User: What surface of the target does this minibinder cover? The target is a G5 domain-containing protein.

Target sequence: MAEPIPFAAVSVDDANLDVGQNVISTAGAEGTKVTTWAVTTVDGVETGRTVVTTTTSVAPVDQVTSVGTRVPPPPAPEPAPVADGGGCDSNYSGPCVPIASDVDCAGGSGNGPAYVAGPVFVVGSDIYDLDRDGDGVACD

Starting binder: DFYYYYMLKELRKVFERVRKRYADIFEEEGIPEEISKEIVSELMKEYEEILKSGGKPSLSDAYSRAQSLFIEAIEEYQKSQ

A model of the two together, with the target as the first chain:
């Protein structure tokens, strides 16, 4: 009798990926366990069975997710940031989050170059890493 | 330097996680535990040389490399039966 061996999903830190990036680096695959039974019958009726052997015919492969831990160096100061069409970043809702090289929470410890006052709601990707606890609300 | 020793400690943790993941299968198949420890030792030697050469190996690639070695060892043991 062949039965699946489930694979696990594991996360491993990767210093070659930036903080906030997650990449599946190894696909998971089920393994297979094979059990051989000895079956006892009386007058053609099964009365019992015992396990003879159990073996792993295919070892499972766990899914590996690479979790970034690299802190990128600060960007060089730019002489004149230019907002494209006066737009707001569409990854956020509520206050207008400007389109810039980096955005930090107003009144926090960030160094800019742009700032936004909270609360800000994350509706897409948190590309400025404003929502550090991941609850979907930043700068609160 | 700090990076070299930090990475050796993290790599050993990764390889031990993989060894523990396959430990029940090794026991069930009757594969000696010494073989699993030898695999970790060989992996540590491999990655120490990478670090000495100035390489910056990823821990996730190290995990996957270790998985393939443990799976290979299981398959080779079964063929020798």
């Amino acid at each position: 009798m062949a039965e699946p061996i489930p694979f696990a999903a594991v996360s491993v830190d990767d210093a070659n990926l930036d903080v906030g990036q997650n990449v599946i680096s190894t696909a998971g695959a089920e393994g297979t366990k094979v059990t051989t039974w000895a079956v006892t019958t009386v007058d053609g009726v099964e009365t019992g069975r015992t396990v003879v052997t159990t073996t792993t015919s295919v070892a499972p492969v766990d899914q590996v997710t690479s979790v970034g831990t690299r802190v990128p160096p600060p960007p060089a100061p730019e002489p004149a940031p230019v907002a494209d069409g006066g737009g707001c970043d569409s990854n956020y809702s509520g206050p207008c989050v400007p389109i810039a090289s980096d955005v930090d929470c107003a009144g926090g410890s960030g160094n800019g170059p742009a700032y936004v006052a909270g609360p800000v709601f994350v509706v897409g990707s948190d590309i400025y890493d404003l929502d550090r606890d991941g609850d979907g609300v930043a700068c609160d | 330097d700090f990076y070299y020793y930090y990475m050796l400690k993290e790599l050993r943790k990764v390889f031990e996680r993989v060894r523990k993941r396959y430990a029940d299968i090794f026991e069930e198949e009757g594969i000696p535990e010494e073989i699993s420890k030898e695999i970790v030792s060989e992996l540590m030697k491999e990655y120490e040389e990478i670090l000495k050469s100035g390489g910056k190996p990823s821990l996730s690639d190290a995990y996957s490399r270790a998985q393939s070695l443990f799976i290979e060892a299981i398959e080779e043991y079964q063929k020798s039966q």

Reply: It covers a stretch of strands and adjoining loops. Binder helix 3 lies across the target's Val10, Val12 and Val64, while helix 1 runs past the target's Asp62 toward Thr55 and Thr56. All structures and outcomes here are computed predictions, with nothing measured in a laboratory. Each variant is compared with the parent sequence, the best design up to that point.

User: What does Y22F do in helix 1?

Reply: It is predicted to be neutral, so the parent sequence stays. Removing the hydroxyl costs a hydrogen bond to the backbone of target Pro60, which appears dispensable. Elsewhere, binder Tyr63 gains a hydrogen bond to target Asp62, and binder Glu28 loses its salt bridge to target Lys33.

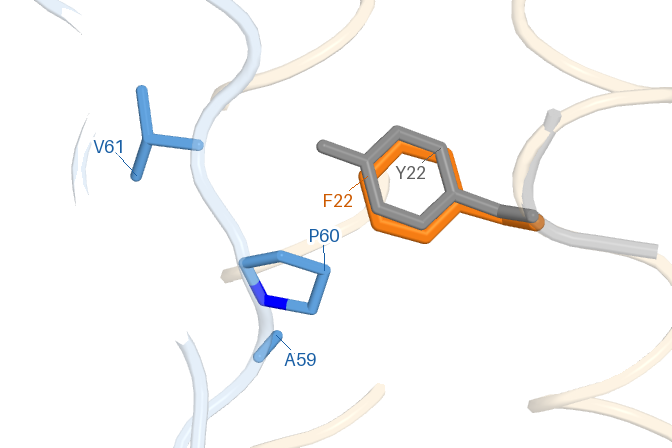
Y22F beside target Ala59, Pro60 and Val61, with the old side chain gray, the new one orange and target residues blue. Dashes in these pictures mark polar contacts in a single prediction; some don't hold up in repeat predictions, and the text doesn't count them.

User: And L11I, S60A and Q78R together?

Reply: The variant ranks about level and is set aside. Ala60 gives up serine's hydrogen bonds to target Asp14 and Ser66, while the longer Arg78 adds one to the backbone of target Ser57, perhaps compensating. Binder position 11 makes no lasting contact either way.

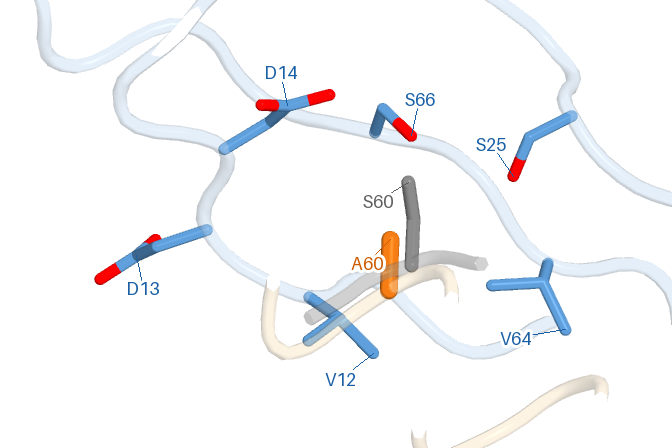
S60A among target Val12, Asp14, Ser25 and Ser66.

User: What about Q67K in helix 3?

Reply: It ranks lower and is dropped. Binder Gln67 rests against target Asp62 and hydrogen-bonds to its backbone, whereas the lysine variant cannot be placed reliably. A positive charge looks attractive beside aspartate, but the amide's fit may matter more.

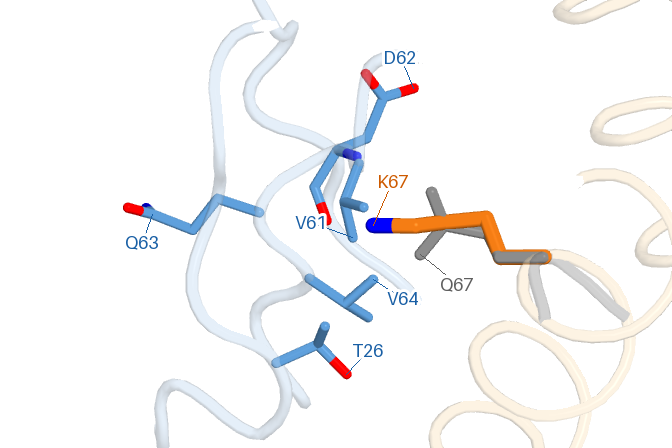
Q67K overlaid on the earlier pose, near target Val61, Asp62 and Gln63.

User: How does I74V fare?

Reply: The ranking hardly moves, and isoleucine stays. Binder Ile74 only grazes target Ala59, and valine only grazes target Thr56, suggesting a peripheral position.

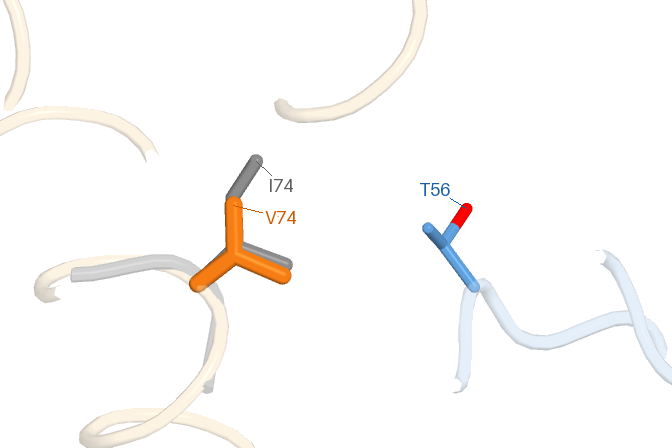
I74V near target Thr56, with the old binder overlaid on the new pose.

User: What happens with R21Y in helix 1?

Reply: The calculation disfavors it, so arginine remains. Binder Arg21 forms a salt bridge with target Asp62 and a hydrogen bond to the backbone of target Pro6. Tyrosine cannot supply that charge, which may be why the variant's placement is uncertain.

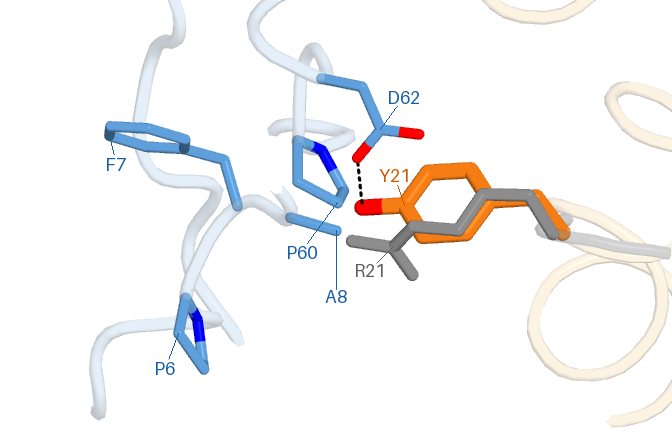
R21Y with target Pro6, Pro60 and Asp62.

User: And E28T, K56G and S58G?

Reply: They come out even and are not kept. Thr28 loses glutamate's salt bridge to target Lys33, while binder Glu29 gains a hydrogen bond to target Thr56. The glycines replace loop residues that only brush the target around Asn16, so there is probably little to lose.

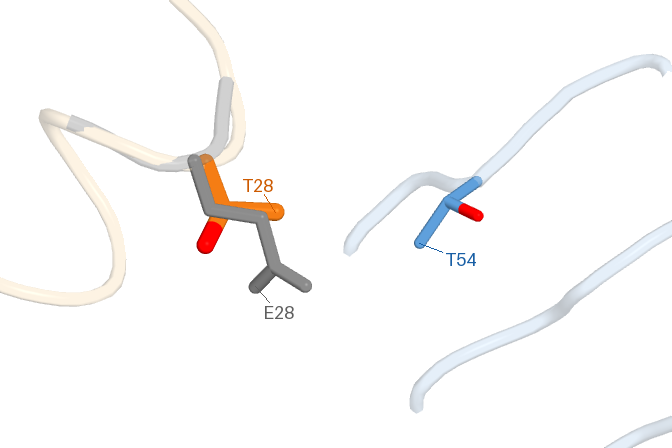
E28T beside target Thr54, with the old binder overlaid on the new pose.

User: What about S58L with S60G, where the loop enters helix 3?

Reply: The modelled interaction gets stronger, and this becomes the parent sequence. Where Ser58 only skims the surface, Leu58 settles against the target's hydrophobic Leu17 and Val23. Gly60 trades serine's side-chain hydrogen bonds for a backbone one to target Ser66, and the backbones of binder Leu59 and Asp61 now bond to target Asp14 and Ser25, respectively. Some helix 1 contacts disappear, including those with target Pro6 and Lys33. Glycine plausibly lets the main chain approach more closely, though neither substitution is tested alone.

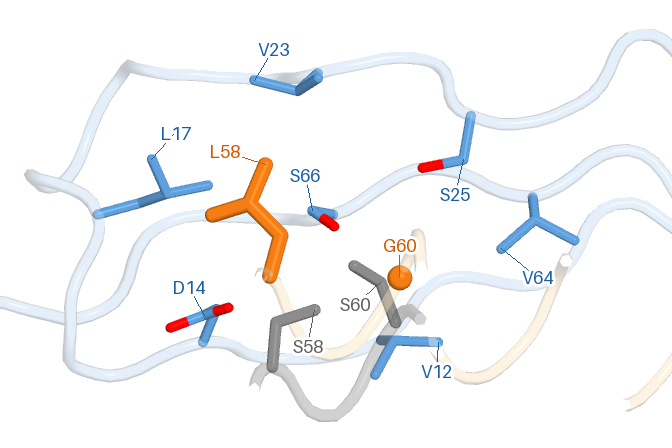
S58L and S60G with target Asp14, Leu17, Val23, Ser25 and Ser66.

User: What does Y3I do?

Reply: It makes no appreciable predicted difference, and tyrosine stays. Binder Tyr3 has only a glancing contact with target Asn16, and isoleucine has no persistent one.

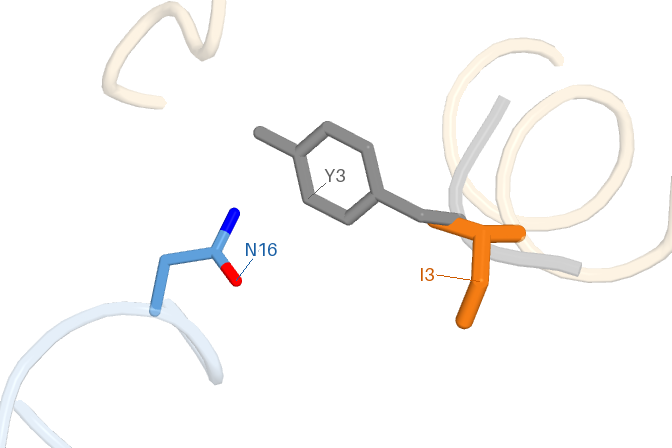
Y3I near target Asn16.

User: How about V14A, R17F and I71K?

Reply: This variant comes out behind and is discarded. In the parent sequence, Ile71 sits against target Ala59 and Val61, while Val14 and Arg17 lightly touch the strand around target Val12. Lysine may suit that nonpolar patch poorly, but the variant has no dependable pose, and any of the substitutions could contribute.

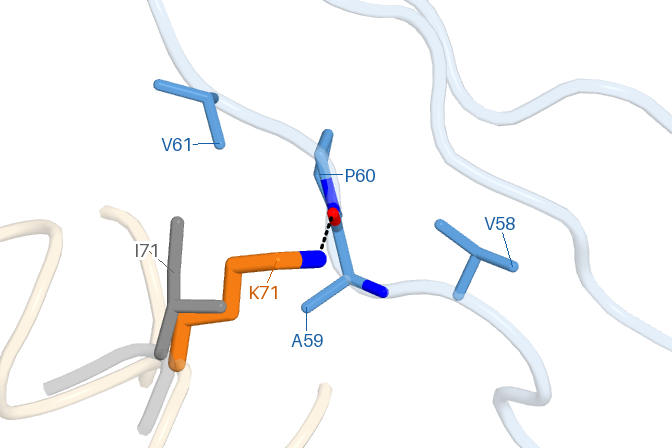
I71K beside target Ala59, Pro60 and Val61.

User: And F26Y in helix 1?

Reply: It ranks higher and is carried forward. Neither ring makes a sustained target contact, although binder Ile25 now meets target Pro60, and binder Glu28 meets target Thr54. The added hydroxyl may act indirectly, through how the helix sits.

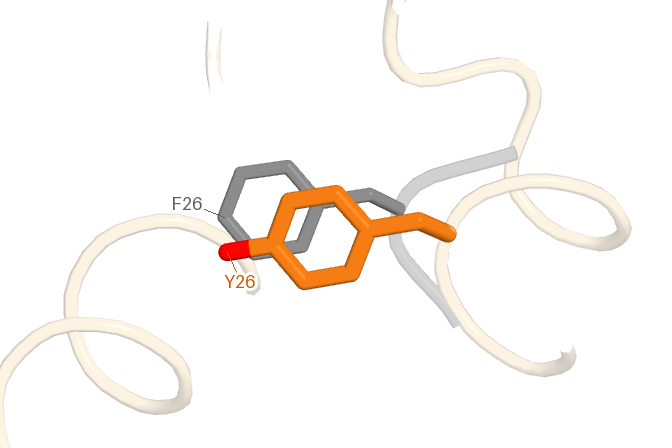
F26Y, with no target residue close enough to draw.

User: What about Y77W in helix 3?

Reply: The prediction is neutral, so tyrosine remains. Neither aromatic side chain engages the target consistently.

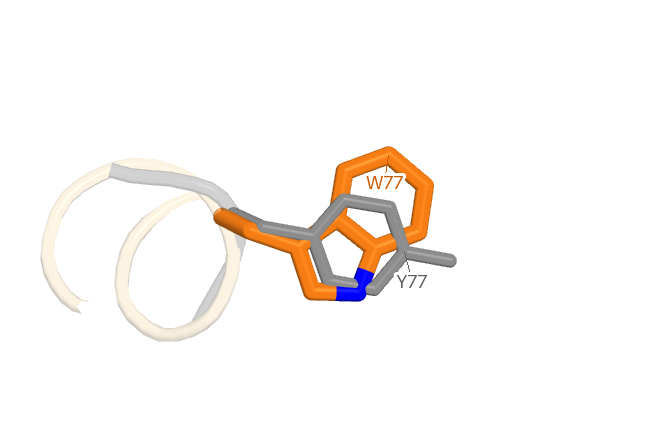
Y77W, with no target residue within drawing range.

User: What does Y22E do?

Reply: The calculation favors it, and it joins the parent sequence. Tyrosine's hydrogen bond to target Pro60 goes, and glutamate lies near target Asp62, where like charges would normally repel. Meanwhile, binder Tyr63 and Gln67 gain hydrogen bonds to that aspartate. These may outweigh the repulsion, but Y22F also gains the Tyr63 bond without benefit, so the contacts explain this only partly.

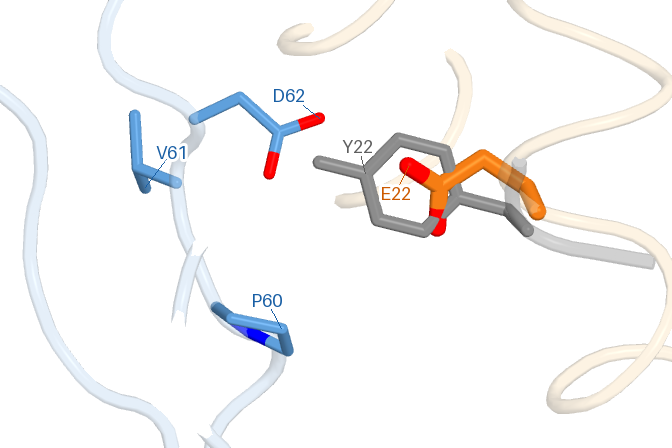
Y22E beside target Pro60, Val61 and Asp62.

User: And R21K with L58I?

Reply: The modelled interaction gets much weaker, and the pair is dropped. Lys21 keeps the salt bridge to target Asp62, but binder Tyr63 and Gln67 lose their newly gained hydrogen bonds there. Ile58, branched nearer the backbone, loses leucine's snug fit against target Leu17 and Val23. Preserving charge and hydrophobicity seems insufficient, though the two effects cannot be separated.

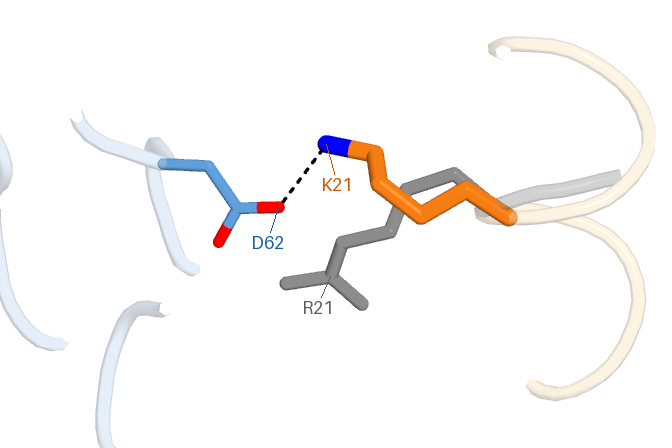
R21K at target Asp62, with the old binder overlaid on the new pose.

User: How do Y3H, R21E and I25L fare?

Reply: They are predicted to be strongly deleterious and are not kept. In the parent sequence, Tyr3 now hydrogen-bonds to target Asn16, Arg21 pairs with target Asp62, and Ile25 leans on target Thr56. The variant has no reliable placement. Charge reversal beside the aspartate is a likely cause, but it is not isolated.

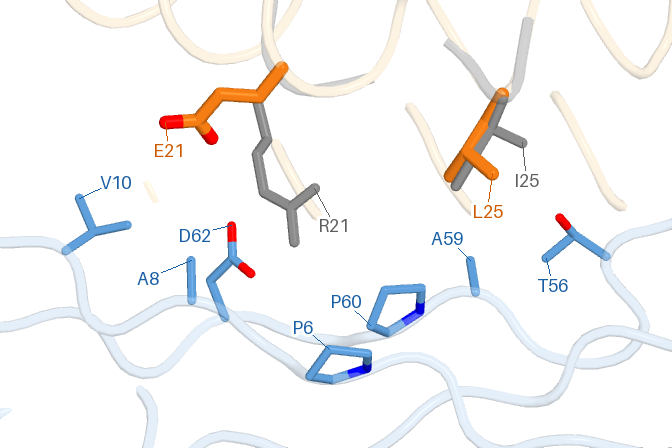
R21E and I25L overlaid on the earlier pose, near target Thr56, Pro60 and Asp62.

User: What about Y3L, E29L and Y63I?

Reply: The variant ranks far lower, leaving the parent sequence unchanged. Leucines cannot reproduce the side-chain hydrogen bonds from binder Tyr3 to target Asn16, or from binder Glu29 to target Thr55 and Thr56. Ile63 lacks the ring that covers the target's valines and the hydroxyl that reaches its Asp62. With no trustworthy pose, any of these losses might be responsible.

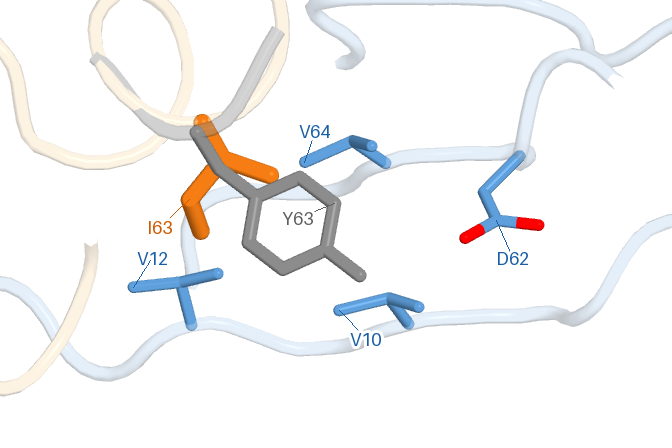
Y63I overlaid on the earlier pose, with target Val10, Val12, Asp62 and Val64.

User: And L58T with L59Y?

Reply: The pair comes out behind and is set aside. Thr58 hydrogen-bonds to target Ser66 but surrenders the packing against target Leu17 and Val23. Tyr59 retains leucine's contacts with target Asp14, so the lost hydrophobic contact is the likelier explanation.

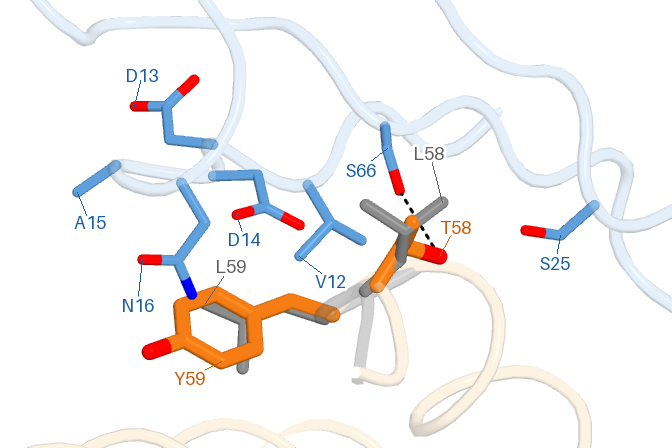
L58T and L59Y near target Asp14, Asn16 and Ser66.

User: What do L11Y, E42D and K56S do?

Reply: Together they are predicted to be beneficial, and all are kept. Binder positions 11 and 42, in helices 1 and 2, have no stable target contact before or after, and Ser56 brushes target Asn16 just as lysine does. Binder Leu58 gains packing against target Ser66, but the contacts do not reveal which substitution helps.

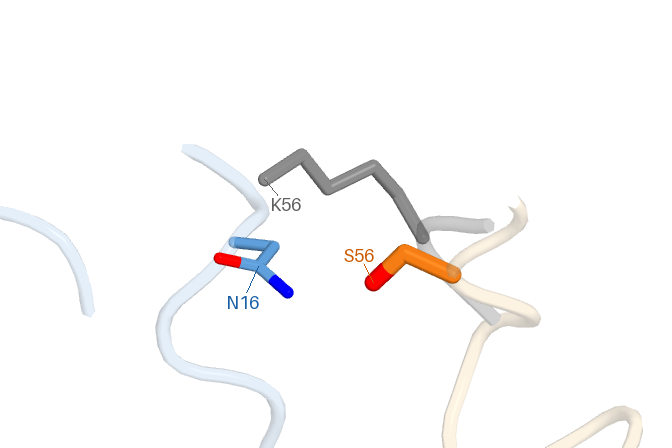
K56S near target Asn16.

User: Which design is best overall?

Reply: The one carrying L11Y, Y22E, F26Y, E42D, K56S, S58L and S60G. It ranks far higher than the start, and its interface is confidently predicted.

Its sequence: DFYYYYMLKEYRKVFERVRKREADIYEEEGIPEEISKEIVSDLMKEYEEILKSGGSPLLGDAYSRAQSLFIEAIEEYQKSQ

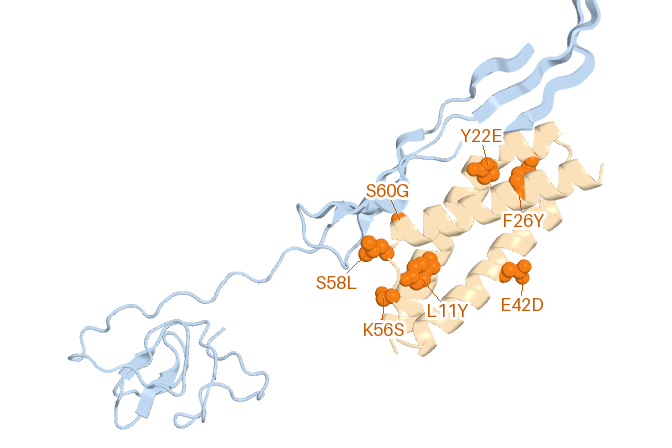
The whole final complex, with the target pale blue, the binder pale orange and side chains that differ from the start as orange spheres.

User: What does this target want from a binder?

Reply: The predictions favor a polar network around target Asp62: arginine at binder position 21, glutamine at 67, and tyrosine at 63, whose ring also covers target Val10, Val12 and Val64. They favor leucine at binder position 58, against target Leu17 and Val23, together with glycine at 60, where the binder's main chain bonds to target Asp14, Ser25 and Ser66. The best design also retains a hydrogen-bonding Glu29 at target Thr55 and Thr56, and a nonpolar Ile71 on target Ala59.

The calculation disfavors Tyr21 and Lys67 in the binder. On the less direct evidence of combined substitutions, it also argues against lysine or glutamate at 21, isoleucine or threonine at 58, lysine at 71, and aliphatic replacements at 29 and 63.